Biochemist: The target is Rho GTPase-activating protein gacY from Dictyostelium discoideum: APLEDVINRPDNPGEIPVLFEKGIAYLSRRGLQVEGLFRLSGANSQIKSLRQGFDQGEDVDLEDVEDVHTVAGLLKLYLRELPSPLFPFDLYSSFIEISKGEQTKPQKVESLKLLLSLLPPANKALSKHLFKFLGKVIENSSVNKMNSVNLSIVFAPNLLKDKEGNVMDAVADAQFVNQVVQLILDNINILF

The starting binder is an antibody Fv: VH: QVQLVQSGAEVKKPGSSVKVSCKASGGTFSDYAMNWVRQAPGQGLEWIGQIIPIFGTANYNAKFQGRVTITVDKSTTTAYMELSSLRSEDTAVYFCARGPYYDFLTGYFDYWGQGTTVTVSS VL: DIQMTQSPSSLSASVGDRVTITCKASQDISSYVAWYQQKPGKAPKFLIYAASSLQSGVPDRFSGSGSGTDFTLTISSLQPEDFATYFCQQYDSYPYTFGQGTKLEIK

The predicted pose of the binder on its target:
């Protein structure tokens, strides 16, 4: 379902999907010190089952989930399966041009600030919660081994895609997609 | 076409180490996980661990933790598995096997190397 | 660790026969099962993923089914090249585990 539809459901009281609210809460308590968070795989069957429960409006309780990587996988799967990516299709070229450009990093950060301000309200809210949490993951990278480089590799393909891109374009753009997400991750306090 | 070519057979004494190589060609090396699987004579298959080349980090079956090291050289598109403190029960054929990483809900191995026979005897 | 139990351990059949090999998981793994064929001295060959999806280039006489804990590989009409050992593999969670194999021999 589109992100705007999810946040307007009666069973979704907050400004972000309840799946993300519960997932971030779980990972804030149990995940920040776990090696390979977001890089390692959880249980595929459990990730699918949890996703289906949230999709059906069930009151899913993540406290029963023992495997931290399953909850991390749930968040990644949700982002991947959005009909329009968190960073929408119509902004894809703008994000890529920032990473391809010859501007200085401070100039690129200013461009990102503007570009992020153009996100629809639901996308903006989810981005803020996600990236503020990823900032906490980075602060614990000496233990969990997930710095901004590693997180950009994991999250970039889940955050933005070219709607009209073919396999050749996707391969050619992959480094720039990773780079722009890394730039966001390196500047969370400025951008959110 | 994807091809995985492994180093040749090894005969080792107990207590020593072996390092097996697996050179990949015909694909995008960094987009896949490289796995190591062994098969003792007349036995089934046992997953040893994997490396995800884009991160350069490995994870292992707990059975082998502490004795195995999996590494990658991205410039030569070659993965390595080193098993130390060898015992006679480590005698097996060792396979490298590739699987998708970026696709969610995966973990199958679509291409396999030809295998490397490691014999541990006194 | 998730145990995968195959049955039978071996089976004799004639060309043209329909055969069924089963694989039981120690816990619910939904459909995250792959099947492989291995001939003596060779590496395993990938046949099926997601319990029932045929890999490109695999003959349509091979089929897979199942969900949860019980899975089957079926060969609808055996050919001479099908005599081999077959393995199931779960990829629900680490560590990945395989069944012990089913050896399919010519009668």
């Amino acid at each position: 379902a589109p992100l705007e539809d999810v946040i307007n459901r009666p069973d979704n009281p907050g400004e972000i999907p309840v799946l993300f609210e519960k997932g971030i809460a779980y990972l804030s308590r149990r995940g920040l010190q776990v090696e390979g968070l977001f890089r390692l795989s959880g249980a595929n069957s459990q990730i699918k089952s949890l996703r289906q429960g949230f999709d059906q409006g069930e009151d899913v309780d993540l406290e029963d989930v023992e495997d931290v990587h399953t909850v991390a996988g749930l968040l990644k799967l949700y982002l991947r399966e959005l009909p329009s990516p968190l960073f929408p299709f119509d902004l894809y070229s703008s994000f890529i041009e920032i990473s391809k450009g010859e501007q200085t990093k401070p100039q690129k950060v200013e461009s990102l600030k503007l570009l992020l301000s153009l996100l629809p309200p639901a996308n903006k809210a989810l981005s803020k919660h996600l990236f503020k949490f990823l900032g906490k993951v980075i602060e614990n990278s000496s233990v969990n081994k997930m710095n901004s480089v590693n997180l950009s590799i994991v999250f970039a393909p889940n955050l933005l895609k070219d709607k009209e891109g073919n396999v050749m374009d996707a391969v050619a753009d992959a480094q720039f997609v990773n780079q722009v997400v890394q730039l966001i991750l390196d500047n969370i306090n400025i951008l959110f | 076409q994807v091809q995985l070519v492994q180093s040749g057979a090894e005969v080792k004494k107990p207590g020593s180490s072996v390092k097996v190589s697996c050179k990949a060609s015909g694909g995008t090396f960094s987009d896949y996980a490289m796995n190591w699987v062994r098969q003792a004579p007349g036995q089934g298959l046992e997953w040893i661990g994997q490396i995800i080349p884009i991160f350069g980090t490995a994870n292992y079956n707990a059975k082998f933790q502490g004795r195995v090291t999996i590494t990658v050289d991205k410039s030569t598109t070659t993965a390595y598995m080193e098993l130390s403190s060898l015992r006679s029960e480590d005698t097996a054929v060792y396979f490298c096997a590739r699987g998708p990483y970026y696709d969610f809900l995966t973990g199958y191995f679509d291409y396999w190397g030809q295998g490397t026979t490691v014999t541990v005897s006194s | 660790d998730i145990q995968m139990t195959q049955s039978p351990s071996s089976l004799s059949a004639s060309v043209g026969d329909r055969v069924t090999i089963t694989c039981k998981a120690s816990q619910d793994i939904s459909s995250y099962v792959a099947w492989y064929q291995q001939k003596p001295g060779k590496a395993p060959k990938f046949l099926i993923y997601a319990a029932s999806s045929l890999q490109s280039g695999v003959p349509d006489r091979f089929s897979g089914s199942g969900s949860g804990t019980d899975f089957t590989l079926t060969i609808s009409s055996l050919q001479p090249e099908d005599f081999a050992t077959y393995f199931c593999q779960q990829y629900d969670s680490y560590p990945y585990t395989f069944g012990q194999g089913t050896k399919l021999e010519i009668k």

Where do they meet?

Structural biologist: All structures here are computed, so every effect on binding is a prediction, not a measurement. Numbering is sequential along each chain; H: and L: mark the heavy and light chains, and target residues have no prefix.

In CDR-H2, H:F55 lies against R39, N150, I153 and V154. In CDR-H3, H:F104 rests on a helix bearing K76, L77 and R80. The light chain meets S41 and A43 through S45, with L:D92 hydrogen bonding to N44 and S45.

Biochemist: What does H:L105H/H:T106S do?

Structural biologist: It gives a slightly poorer predicted binder. These CDR-H3 changes remove leucine's packing on N44 and threonine's backbone hydrogen bond to it. H:D103 gains a salt bridge with R80 and H:F104 reaches G73, apparently too little compensation.

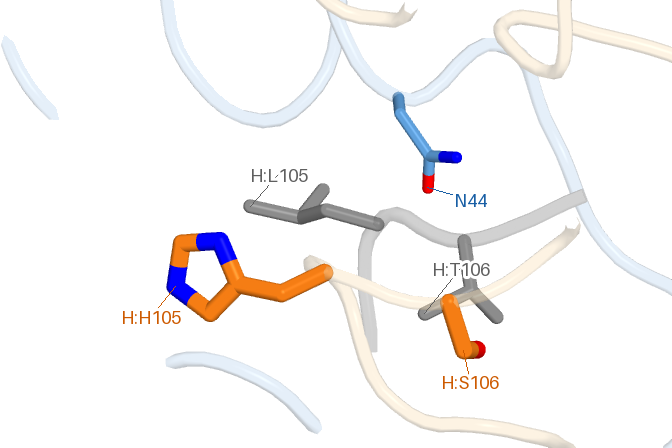
H:L105H/H:T106S beside N44, with old side chains gray, new ones orange and target residues blue. These views use one predicted model apiece and draw its polar contacts as dashes; the text follows the consensus of the predictions, so the two can differ.

Biochemist: And H:F104W/H:L105E/H:T106S?

Structural biologist: Predicted binding is about the same, so the start remains the running best. Glutamate pairs with K48, and tryptophan's backbone bonds to N44. These gains may offset the loss of phenylalanine's packing on R80 and the earlier hold on N44.

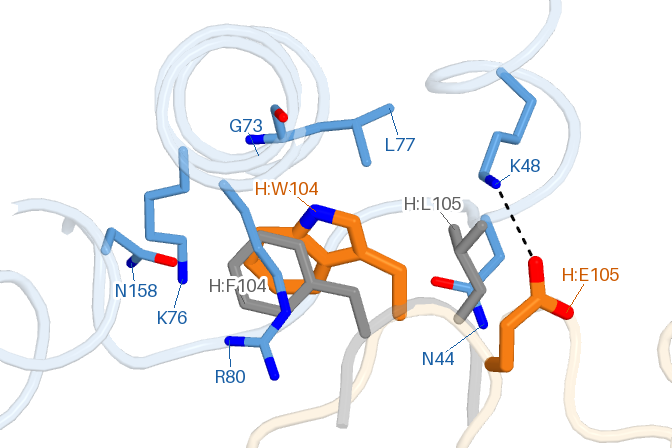
H:F104W/H:L105E with N44, K48, K76, L77 and R80.

Biochemist: How about H:L105D/H:T106S?

Structural biologist: This is a slightly better predicted binder and becomes the running best. Aspartate trades leucine's N44 contact for a salt bridge with R80. H:D103 pairs with K76 and H:F104 reaches I47, while H:Y102 leaves P157. Only H:105 differs from the first trial, so aspartate outdoes histidine here, plausibly because the nearby surface is basic.

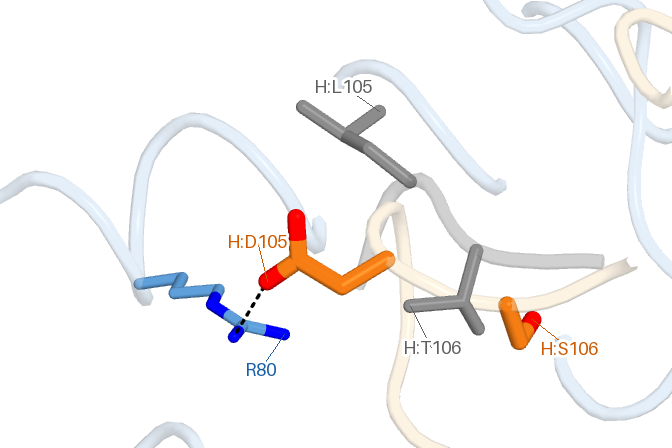
H:L105D/H:T106S near R80, with the old binder laid onto the new pose.

Biochemist: What comes of H:D105W/H:Y108P?

Structural biologist: The pair is predicted to destabilize the complex. Tryptophan lies against R80 without the salt bridge, and H:F104 loses I47 and G73. Neither residue at H:108 holds the target, though proline might restrict the loop's shape.

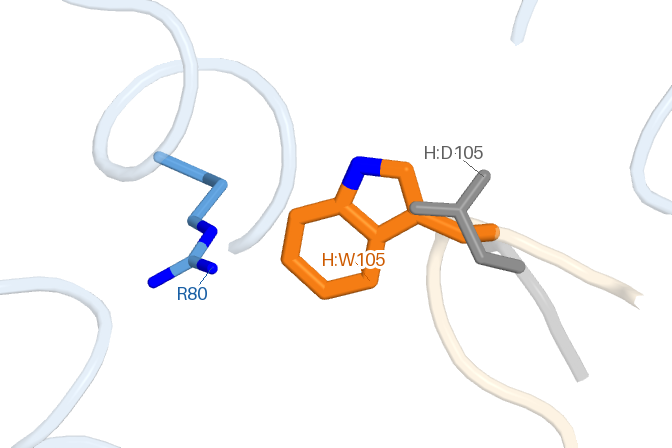
H:D105W beside R80.

Biochemist: And H:D105W/H:Y108A/H:Y111I?

Structural biologist: That is a far poorer predicted binder. The pose shifts, with tryptophan against R80 and V167, alanine grazing M168 and H:111 still out of contact. The R80 salt bridge goes, as does the packing of H:N59 on L40 and L:Y94 on S41. No single change can be blamed.

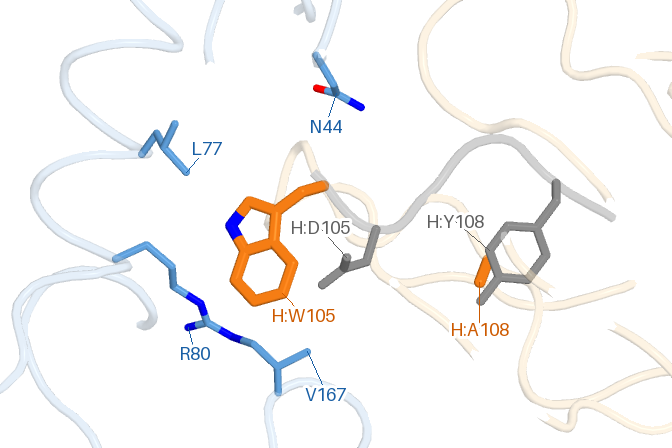
H:D105W/H:Y108A with N44, L77, R80 and V167.

Biochemist: How does H:D105W/H:S106D/H:G107S fare?

Structural biologist: It is predicted to destabilize the complex slightly. Tryptophan gives up the R80 salt bridge to cover N44, I47 and L77, while the other new residues find no steady partner. H:D103 switches from K76 to R80, and H:N59 leaves L40.

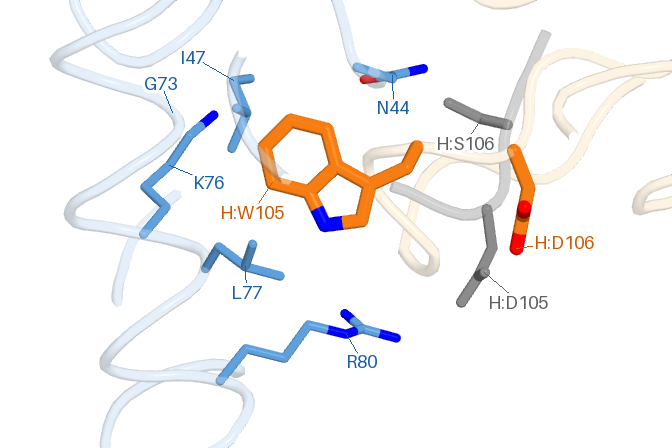
H:D105W/H:S106D with N44, I47, K76, L77 and R80.

Biochemist: What about H:D31Y/H:T57E/H:D105E?

Structural biologist: It is a better predicted binder, and all three changes carry forward. The contacts hardly explain why. H:Y31, in CDR-H1, only brushes A174 and N178. H:E57 keeps threonine's packing on R39, but loses the hydrogen bond and sits near the like-charged E35. H:E105 drops the R80 salt bridge and just grazes N44.

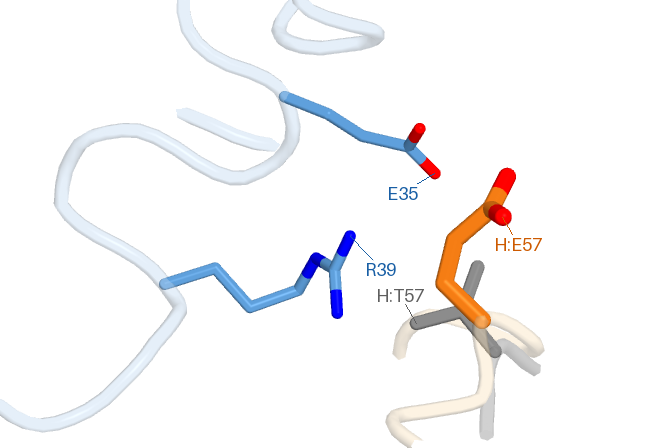
H:T57E with E35 and R39.

Biochemist: What happens with H:E57T/H:F104W?

Structural biologist: Together they are predicted to destabilize the complex. Threonine recovers its hydrogen bond to R39, but H:Y101 loses its own to that residue's backbone. Tryptophan keeps L77 and exchanges K76 and R80 for K48. The larger ring may fit differently, but it also appeared in a neutral trial, so the cause is uncertain.

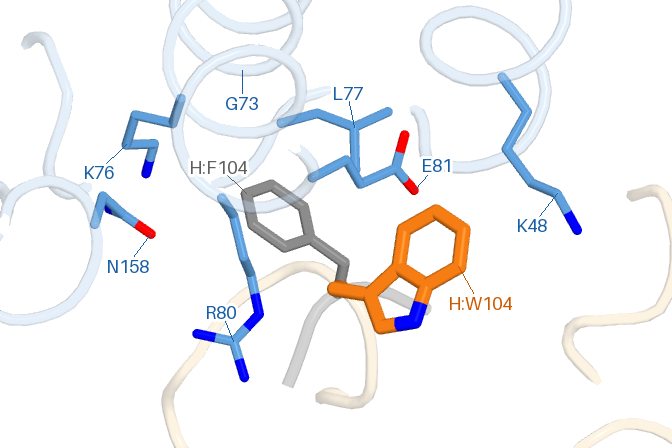
H:F104W with K48, K76, L77 and R80.

Biochemist: And L:S31D alone?

Structural biologist: Predicted binding is essentially unchanged, and the change is not kept. Serine at this CDR-L1 position has no steady contact; aspartate forms a salt bridge with K48, which L:Y32 now touches too. The cost of stripping water from the charges may cancel their attraction.

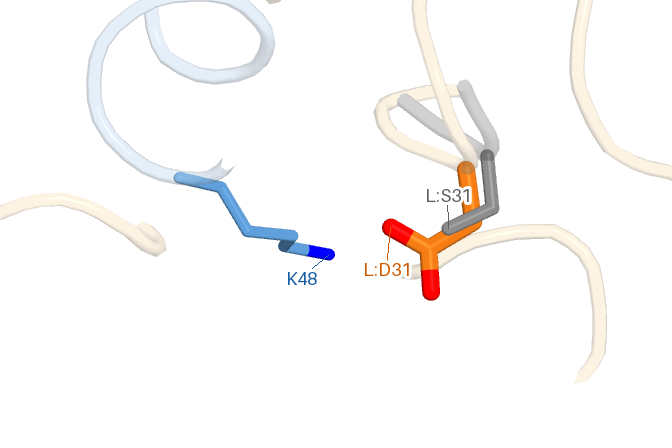
L:S31D beside K48.

Biochemist: What does H:F104E/H:E105W/H:Y111S give?

Structural biologist: A slightly poorer predicted binder, in a different pose. Glutamate replaces phenylalanine's packing with a salt bridge to K76, while tryptophan takes over K76, L77 and R80 and reaches N158. H:111 stays out of contact. The neighboring ring may partly stand in for the lost one.

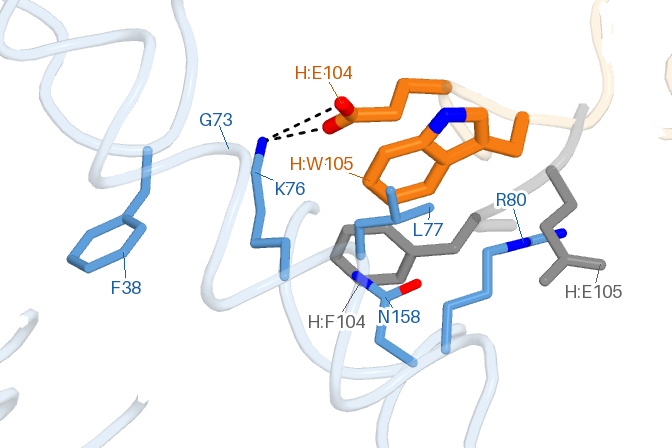
H:F104E/H:E105W with K76, L77, R80 and N158, the old binder laid onto the new pose.

Biochemist: How about H:Y102E/L:I29L?

Structural biologist: The pair is predicted to stabilize the complex slightly and joins the running best. Beforehand, the tyrosine rests on P157, bonds to the backbone of I153, and bonds to R80 through its own backbone. Glutamate keeps none of this, but H:D103 gains packing on K76 and a hydrogen bond to N158, and H:F104 regains I47, so the loop may settle better. L:29 skims S45 either way, and neither change is isolated.

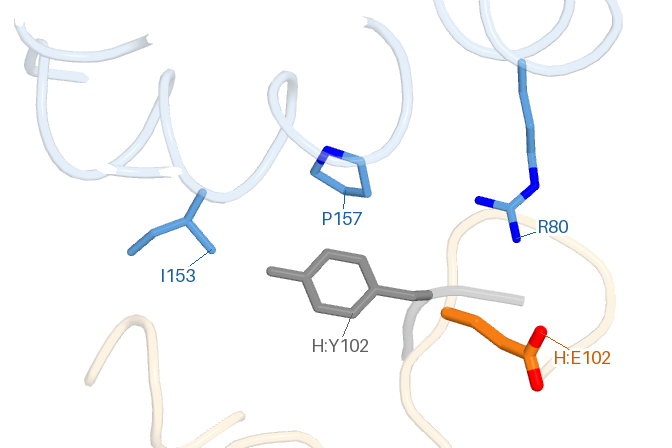
H:Y102E with R80, I153 and P157.

Biochemist: And H:E105W by itself?

Structural biologist: It is neither a better nor a poorer predicted binder, so glutamate stays. In the running best, H:E105 now forms a salt bridge with K48. Tryptophan instead lies against N44, K48 and L77, and L:D28 loses its backbone hydrogen bond to S45. Packing and charge pairing seem to trade about evenly here.

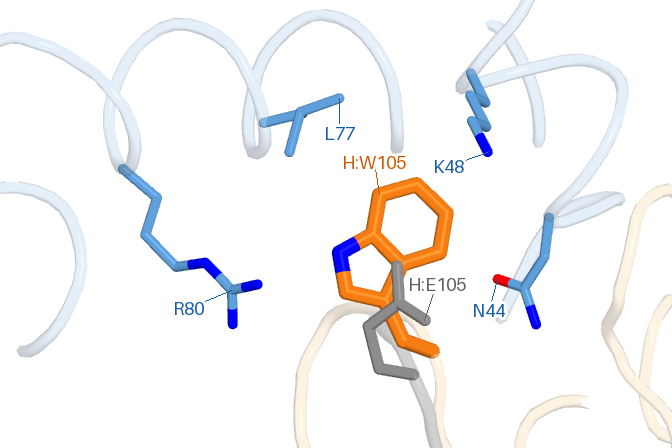
H:E105W with N44, K48, L77 and R80.

Biochemist: What about H:E102Y/H:E105W/L:A50S?

Structural biologist: These changes are predicted to destabilize the complex. The pose shifts: tyrosine meets I153, P157 and M168, and tryptophan covers N44, K76, L77 and R80 in place of the K48 salt bridge. L:50, in CDR-L2, remains out of contact. Although H:Y32 gains hydrogen bonds to the target backbone, H:E57 leaves R39 and H:N59 leaves L40, suggesting that the new contacts come at CDR-H2's expense.

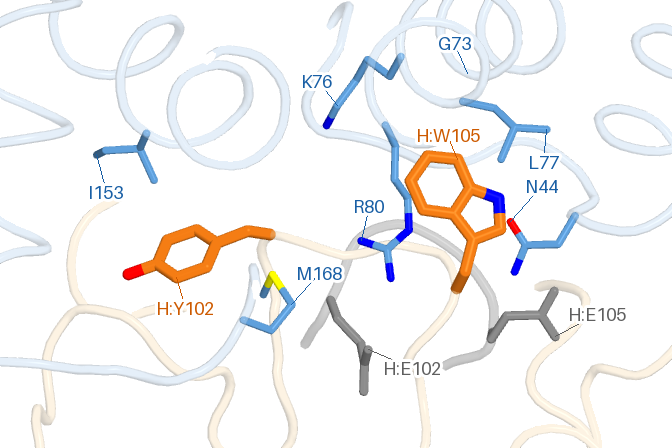
H:E102Y/H:E105W with N44, K76, L77, R80, I153 and M168.

Biochemist: How does H:E105W/L:S31D/L:S93R fare?

Structural biologist: Predicted binding holds about level, and the running best stands. Tryptophan rests on N44 and L77, and L:D31 takes over the K48 salt bridge. Arginine, in CDR-L3, keeps serine's A43 contact and adds a hydrogen bond to S45. H:E102 pairs with R80, but H:D103 lets go of K76 and N158, perhaps cancelling the gains.

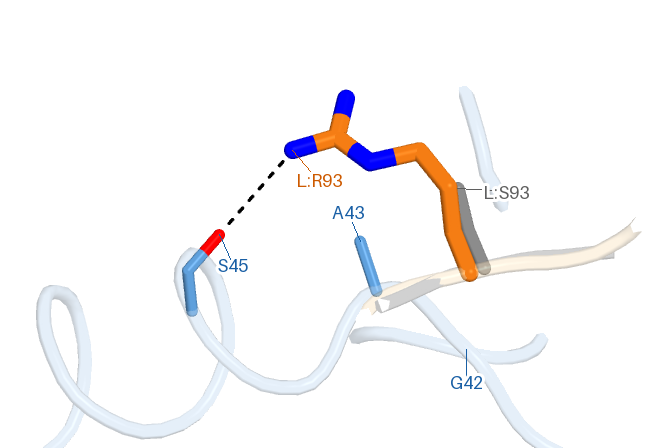
L:S93R with G42, A43 and S45.

Biochemist: And H:F104Y?

Structural biologist: The complex is predicted to be about as stable, so phenylalanine stays. Tyrosine retains I47, L77 and R80 but not G73 or K76. H:E102 gains a salt bridge with R80, while the hydrogen bonds from H:D103 to N158 and L:D28 to S45 disappear. The added hydroxyl seems tolerated, without benefit.

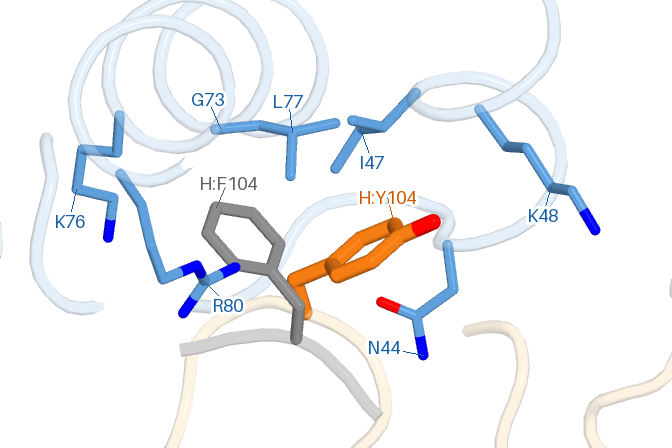
H:F104Y with I47, G73, K76, L77 and R80.

Biochemist: Which design is best overall?

Structural biologist: The one carrying H:D31Y/H:T57E/H:Y102E/H:L105E/H:T106S/L:I29L, a far better predicted binder than the start, with a confidently modeled interface: VH: QVQLVQSGAEVKKPGSSVKVSCKASGGTFSYYAMNWVRQAPGQGLEWIGQIIPIFGEANYNAKFQGRVTITVDKSTTTAYMELSSLRSEDTAVYFCARGPYEDFESGYFDYWGQGTTVTVSS VL: DIQMTQSPSSLSASVGDRVTITCKASQDLSSYVAWYQQKPGKAPKFLIYAASSLQSGVPDRFSGSGSGTDFTLTISSLQPEDFATYFCQQYDSYPYTFGQGTKLEIK

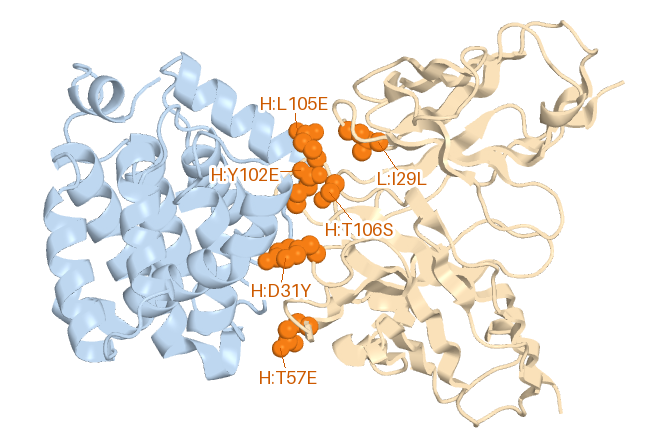
The whole final complex, with the target pale blue, the binder pale orange and side chains that differ from the start as orange spheres.

Biochemist: So what does this target want from a binder?

Structural biologist: The predictions favor an aromatic ring flanked by acids in CDR-H3. H:F104 covers I47, G73, K76, L77 and R80, and tyrosine serves about as well. H:D103 pairs with K76 and H:E105 with K48, although tryptophan can replace the latter at no clear cost.

On either side, the best design keeps hydrophobic H:I54 and H:F55 against I153, H:E57 and H:N59 against R39 and L40, and hydrogen bonds from L:Y91 and L:D92 to the N44 and S45 region. Of these positions only H:57 was varied, so the case for the others rests on contacts. H:Y31, H:E57, H:E102, H:S106 and L:L29 are favored only as parts of combinations.

The predictions argue against combinations that pull H:N59 off L40, replace H:Y108 or remove the ring at H:104. They also give little reason to add a peripheral salt bridge for its own sake.